# Engineering a nanobody against bacterial arsenate reductase

The target is bacterial arsenate reductase: MTCGKTREFLAQKGITAKTIIDARKERFGAEAALKLTEEVSEVIAAKGKKVVRFNLAKDKPSRDDLLAVLMGPSGNLRAPTLRKGKKLLVGFEPTAYAEVLG

The starting nanobody, numbered sequentially rather than by an antibody scheme, is: EVQLVESGGGLVKPGGSLRLSCAASGFTISDYISFWFRQAPGKEREFVSAINSGGRTKYADSVKGRFTISRDNAKNSLYLQMNSLRAEDTAVYYCVTLIAEGLLSNPYWGQGTLVTVSS

Folding the sequences together gives this model.
Amino acid sequence: MTCGKTREFLAQKGITAKTIIDARKERFGAEAALKLTEEVSEVIAAKGKKVVRFNLAKDKPSRDDLLAVLMGPSGNLRAPTLRKGKKLLVGFEPTAYAEVLG
Amino acid sequence: EVQLVESGGGLVKPGGSLRLSCAASGFTISDYISFWFRQAPGKEREFVSAINSGGRTKYADSVKGRFTISRDNAKNSLYLQMNSLRAEDTAVYYCVTLIAEGLLSNPYWGQGTLVTVSS
Repeated sequence: MTCGKTREFLAQKGITAKTIIDARKERFGAEAALKLTEEVSEVIAAKGKKVVRFNLAKDKPSRDDLLAVLMGPSGNLRAPTLRKGKKLLVGFEPTAYAEVLG
Repeated sequence: EVQLVESGGGLVKPGGSLRLSCAASGFTISDYISFWFRQAPGKEREFVSAINSGGRTKYADSVKGRFTISRDNAKNSLYLQMNSLRAEDTAVYYCVTLIAEGLLSNPYWGQGTLVTVSS
């Protein structure tokens, strides 16, 4: 118990500082991004000049298919990412944003 | 406390020009993607222009060549220069910034400023 409390205290300090830095500067990793898709029915991603849409139940994209549209070159979730209801918008595409914000 | 406050709206004749401003507080506007949207009476809100953190811009086809989005990082402000105004540009114009809060970016809206283009 005593060793666990000391280790927990140090971990909390390290996690808190690193989590704040990671959340604000380095983007989140693949597992966090995939967890977001578990809460939605549709992923709408700007990829280059195109829009990729997955209906998750109908299209049943693989993990790699999802990561290809979710993640940027650094391995972080592409910005901006917005959730509206059961839709997750990844990257910026004006038509998709007009639909969701309009 | 994030705030976006638009100003510069008003009445202008067709062919005229107007410059809208959006003062940001509580965050650094150059860190995020910002937009101008507009809503004419009885119509759906529509995209006008965007500028990302790197300064890349996009425009709706209906305003391309006439409107210019920009920002002044020292003043923490976003602008929309509107030239060659037309009656169909009459709308309430909104400044919007997507601010990252954890995994998701959330939209923050200003109150809007009315632009009326009329003889």

All structures and binding outcomes described here are computed predictions, with no experimental measurements behind them.

## CDR1 and CDR2 around target F92

Trial 1 makes the edit F35->R in CDR1 of the binder, where the phenylalanine rests against target F92 and Y97. The variant is predicted to bind much more weakly than its parent, the best design so far. No reliable bound structure emerges, so the arginine's contacts are unknown. A likely cause is the cost of burying a charge in an aromatic patch.

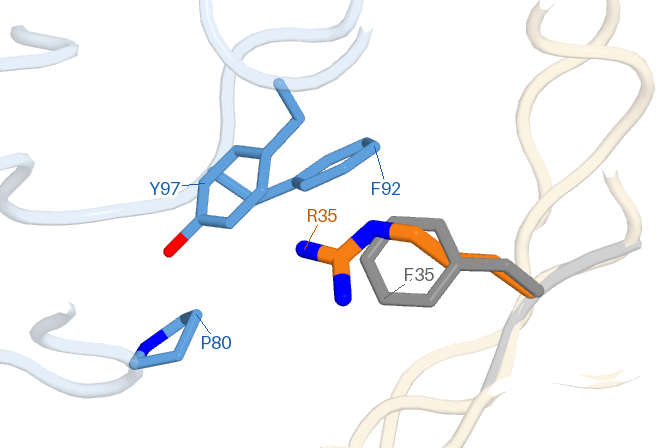
Binder edit F35->R beside target P80, F92 and Y97, with the old side chain gray, the new one orange and target residues blue. Only one of the repeated predictions is pictured each time, with dashes for its possible hydrogen bonds; the text goes by what most predictions agree on, which may be fewer bonds.

Trial 2 introduces K58->Y in CDR2, replacing a lysine that touches target P94. Predicted affinity is higher, and the variant becomes the parent. The tyrosine keeps the proline contact and also reaches target F92. Aromatic rings pack well against both proline and phenylalanine, so the gain plausibly comes from exchanging a flexible chain for a broad, flat surface.

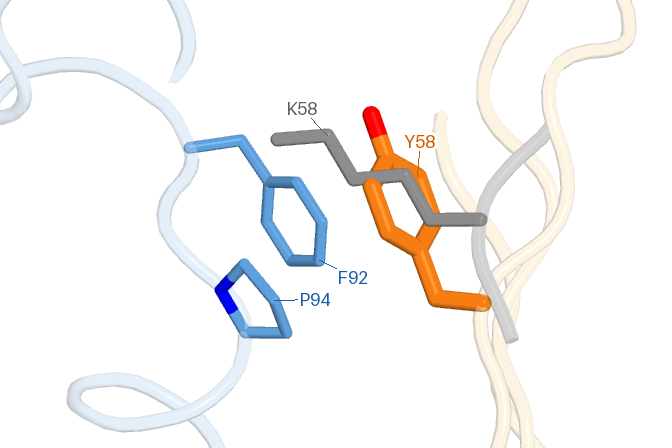
Binder edit K58->Y with target F92 and P94.

## The CDR3 leucines and the contact with target P94

Trial 3 tests L104->F in CDR3. In the starting complex, this leucine lies against target L36, on a helix, and T81 and R83, on a strand. Predicted binding is greatly reduced, and the variant cannot be placed on the target with confidence. Both side chains are hydrophobic, which suggests a problem of shape: the rigid ring may not fit between helix and strand.

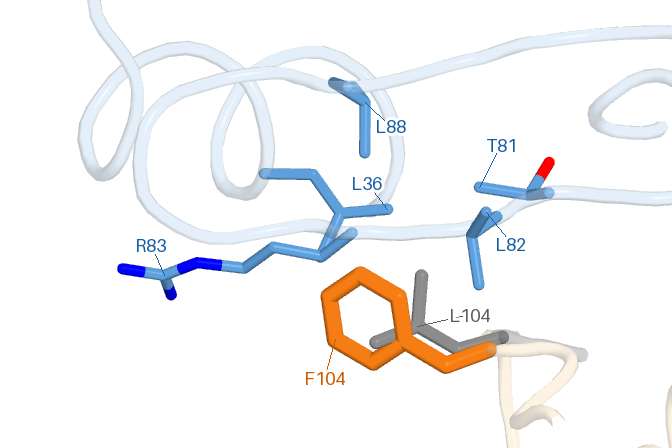
Binder edit L104->F with target L36, T81, L82, R83 and L88.

Trial 4 applies the same substitution to another CDR3 leucine, L98->F, whose original side chain meets target P80 and Y97. The edit is expected to reduce affinity sharply. Again the modelled complex is too uncertain to supply new contacts. The leucine may already fill the available space, so that a larger residue holds the two surfaces apart.

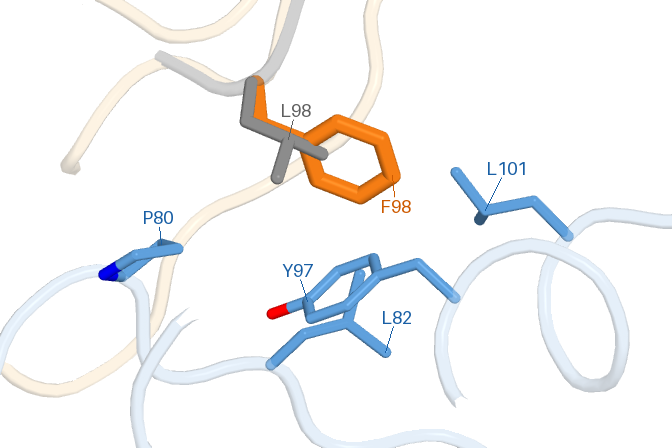
Binder edit L98->F with target P80, L82, Y97 and L101.

Trial 5 returns to CDR2 with Y58->I, exchanging the ring that contacts target F92 and P94 for a branched aliphatic group. Predicted affinity is much lower, and the parent keeps its tyrosine. Isoleucine touches the same two residues, so the contacts alone do not explain the loss. It probably covers them less effectively than a flat ring does.

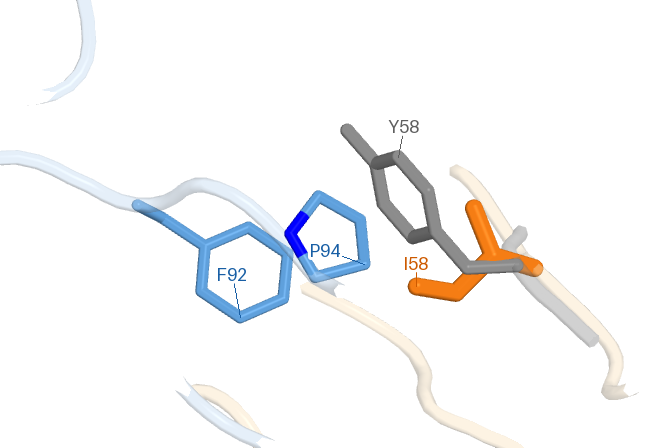
Binder edit Y58->I with target F92 and P94.

Trial 6 makes L103->F in CDR3, where the leucine leans on the helical target residues A32 and L36. The variant is predicted to bind more weakly and is set aside. Phenylalanine retains the contact with target A32 but loses that with L36. The branched tip of leucine seems better shaped to meet both, illustrating that a larger side chain need not reach more of the target.

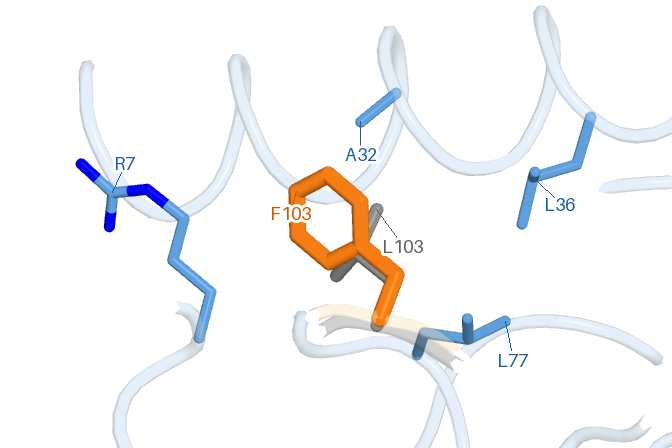
Binder edit L103->F with target R7, A32, L36 and L77.

## The surface formed by target P80, F92 and P94

Trial 7 tests F35->M in CDR1. In the current parent, this phenylalanine contacts target F92, Y97 and L101. Predicted binding is improved, and the edit is carried forward. Methionine touches only target F92 in this model, while binder A50 gains a contact with the same ring. A flexible, nonpolar side chain may let the neighboring surface settle closer, without the burial penalty suspected for arginine.

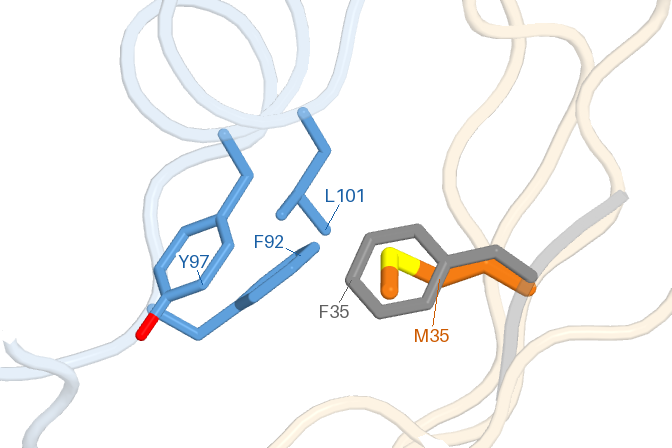
Binder edit F35->M with target F92, Y97 and L101.

Trial 8 enlarges the CDR2 ring with Y58->W, where tyrosine lies against target F92 and P94. Predicted binding is essentially unchanged, so tyrosine stays. Tryptophan has the same two partners. Taken with the isoleucine result, this suggests that an aromatic face matters here and that tyrosine already provides enough of one.

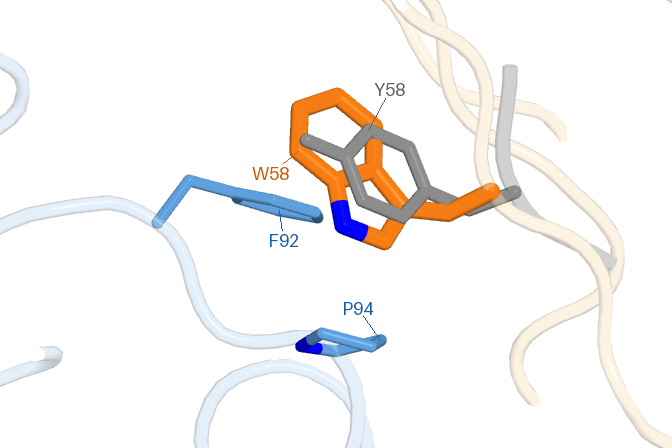
Binder edit Y58->W with target F92 and P94.

Trial 9 makes I33->Y in CDR1, replacing an isoleucine that touches target P80 and F92. Predicted affinity is about the same, and the edit is not kept. Tyrosine preserves both contacts and adds none. This position appears to have room for a larger side chain but little use for the extra bulk.

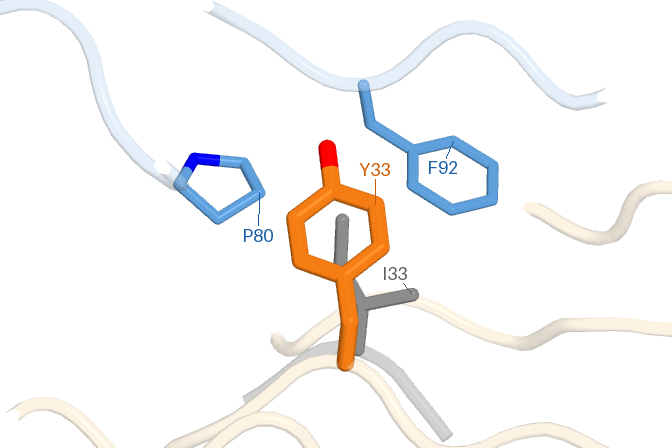
Binder edit I33->Y with target P80 and F92.

## CDR3 along the target strand at T81 and L82

Trial 10 combines two CDR3 edits, L98->S/P107->L. In the parent, the leucine meets target P80 and Y97, and the proline meets target L82 and L101. The variant is predicted to bind far more weakly. Serine only grazes the old partners, while the new leucine retains those of the proline. The binder shifts, bringing its M35 against target Y97 and its F47 against target F92. Lost hydrophobic packing, altered loop shape or both could be responsible; this trial cannot separate them.

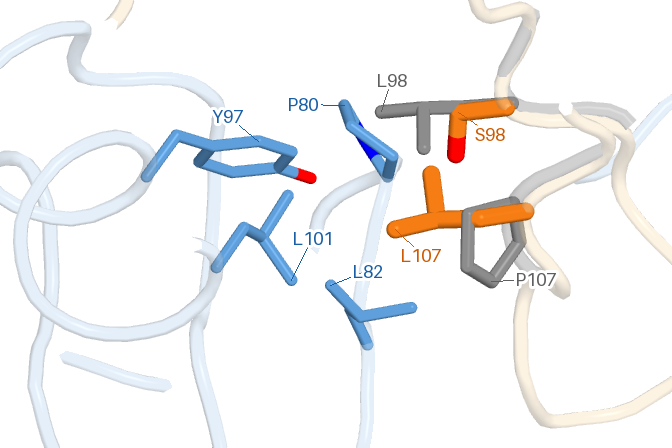
Binder edits L98->S/P107->L with target P80, L82, Y97 and L101.

Trial 11 changes only the proline, P107->I, at its contact with target L82 and L101. Predicted affinity is lower, and the parent stands. Isoleucine keeps target L101 but loses L82, and binder S105 no longer touches target P80. Because proline restricts the backbone, this effect two residues away suggests that it helps hold CDR3 in shape against the strand.

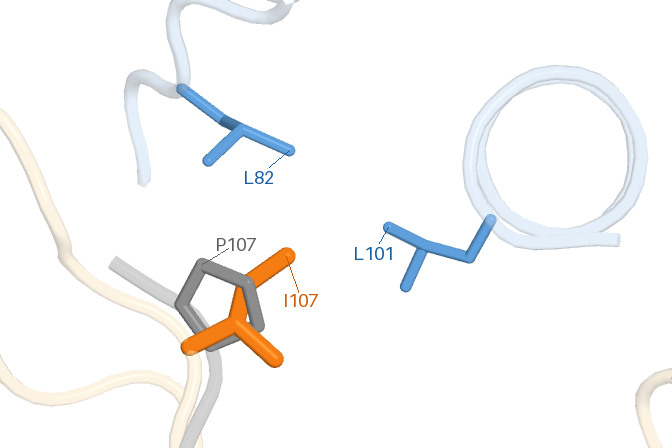
Binder edit P107->I with target L82 and L101.

Trial 12 pairs edits in CDR1 and CDR3, I33->V/S105->N. The isoleucine contacts target P80 and F92; the serine touches target P80 and shares a backbone-to-backbone hydrogen bond with T81. Together the edits are expected to enhance affinity, and both enter the parent. All of these contacts persist, and asparagine adds a hydrogen bond to the backbone of target T81. Its longer, amide-bearing side chain offers a plausible explanation for the gain, although the smaller valine may also contribute.

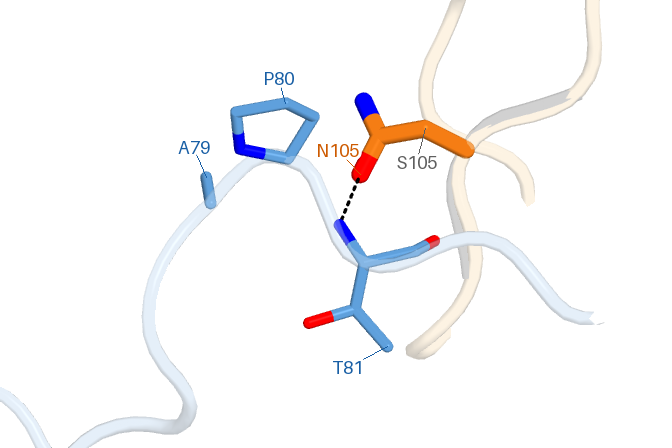
Binder edit S105->N with target A79, P80 and T81.

## Across the target's strand and aromatic patch

Trial 13 alters CDR2 and CDR3 with Y58->H/L104->P. The parent's tyrosine covers target F92 and P94, and its leucine contacts target L36 and T81. Predicted binding is strongly reduced. Histidine keeps both partners, but proline makes no consistent contact with the target. The binder moves, separating its L103 from target A32 and its framework W109 from target L101. Proline may remove a hydrophobic anchor and distort the loop, though the smaller, more polar histidine could share responsibility.

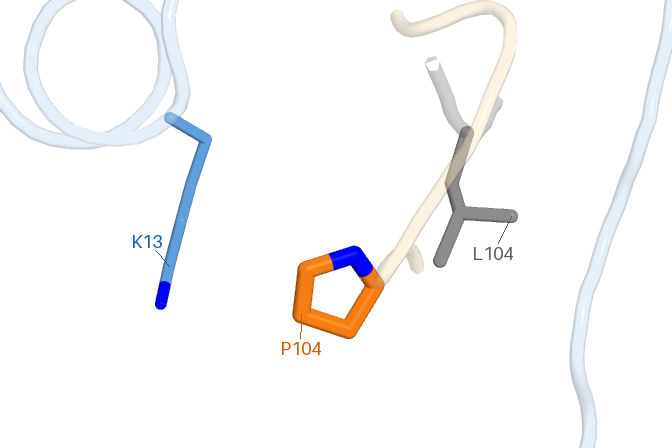
Binder edit L104->P with target K13.

Trial 14 tests Y58->L, again at the CDR2 contact with target F92 and P94. The variant is predicted to bind much more weakly and is discarded. Leucine still reaches both residues, so no missing partner accounts for the result. Two differently branched aliphatic residues now behave alike, strengthening the inference that this surface prefers a broad ring.

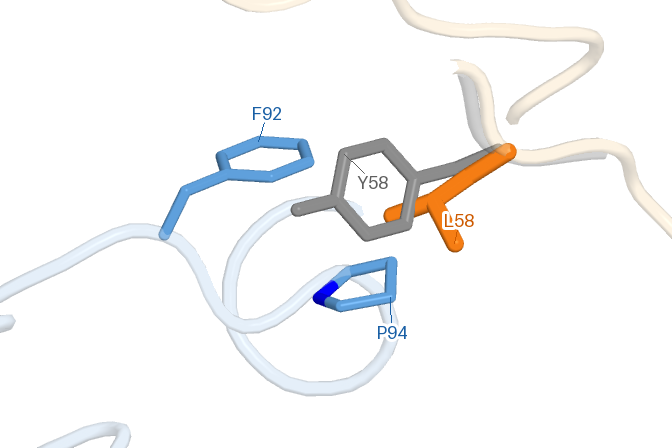
Binder edit Y58->L with target F92 and P94.

Trial 15 repeats P107->I in the parent that now carries V33 and N105, where the proline still touches target L82 and L101. This time predicted affinity is far lower, and proline is retained. Isoleucine keeps both contacts, but the binder sits differently on the target. The result again fits a role for proline in shaping CDR3, and it shows that the size of a penalty can depend on the surrounding sequence.

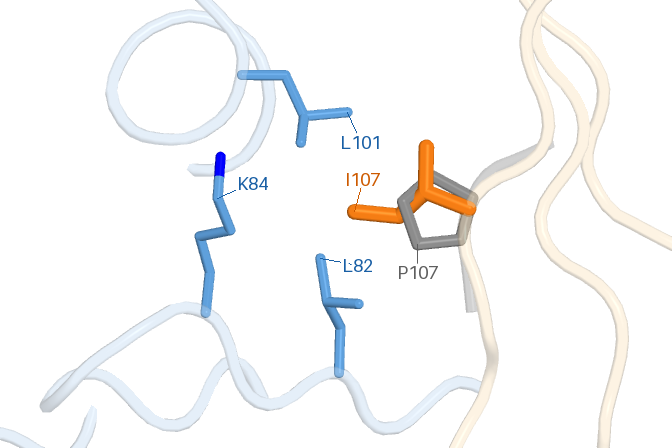
Binder edit P107->I with target L82, K84 and L101.

Trial 16 restores the starting CDR1 residues with V33->I/M35->F. In the parent, valine contacts target P80 and F92, and methionine contacts target F92 and L101. The pair is expected to reduce affinity greatly. Isoleucine touches only target F92, phenylalanine adds target Y97 to the methionine's partners, and binder A50 loses its contact with target F92. This mirrors trial 7 and suggests that the bulkier pair keeps the neighboring surface from closing, although the loss cannot be assigned to either edit alone.

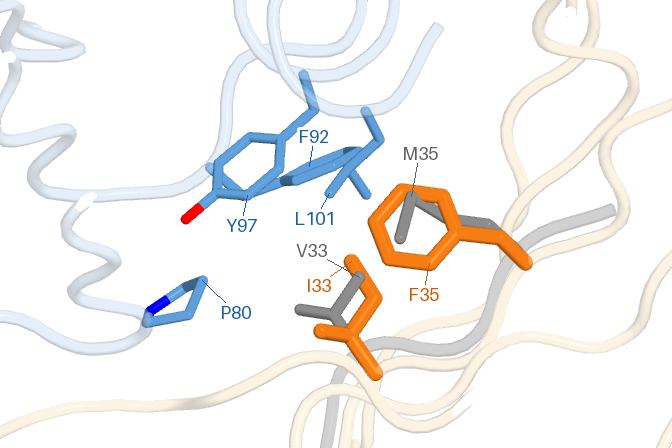
Binder edits V33->I/M35->F with target P80, F92, Y97 and L101.

## The complete interface

The best design is the parent established in trial 12. It carries I33->V/F35->M/K58->Y/S105->N and is predicted to bind much more tightly than the starting nanobody, with a confidently modelled interface.

Its sequence is: EVQLVESGGGLVKPGGSLRLSCAASGFTISDYVSMWFRQAPGKEREFVSAINSGGRTYYADSVKGRFTISRDNAKNSLYLQMNSLRAEDTAVYYCVTLIAEGLLNNPYWGQGTLVTVSS

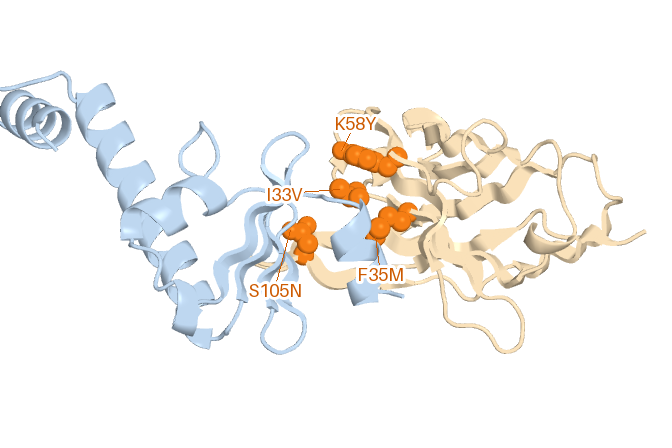
The final complex, with the target pale blue, the binder pale orange and the side chains that differ from the start shown as orange spheres.

The predictions favor a largely hydrophobic binding surface with closely matched side chains. Around target F92 and P94, they favor a broad aromatic ring at binder position 58, where tyrosine and tryptophan perform alike, and flexible methionine over phenylalanine at position 35. Binder position 33 appears more tolerant, with valine in the best combination.

In CDR3, the favored arrangement keeps leucine at position 98 against target P80 and Y97, and leucines at 103 and 104 against the helix bearing target L36. Binder N105, favored together with V33, hydrogen bonds to the backbone of target T81, while binder P107 meets target L82 and L101 and probably steadies the loop. The binder's framework residues F37, R45, F47 and W109 complete the modelled interface near the target's C terminus, though no trial tests them.

The predictions argue against arginine at binder position 35, leucine or isoleucine at 58, phenylalanine in place of any of the three CDR3 leucines, and replacement of P107. Across this surface, they favor nonpolar side chains that fit over those that merely add bulk.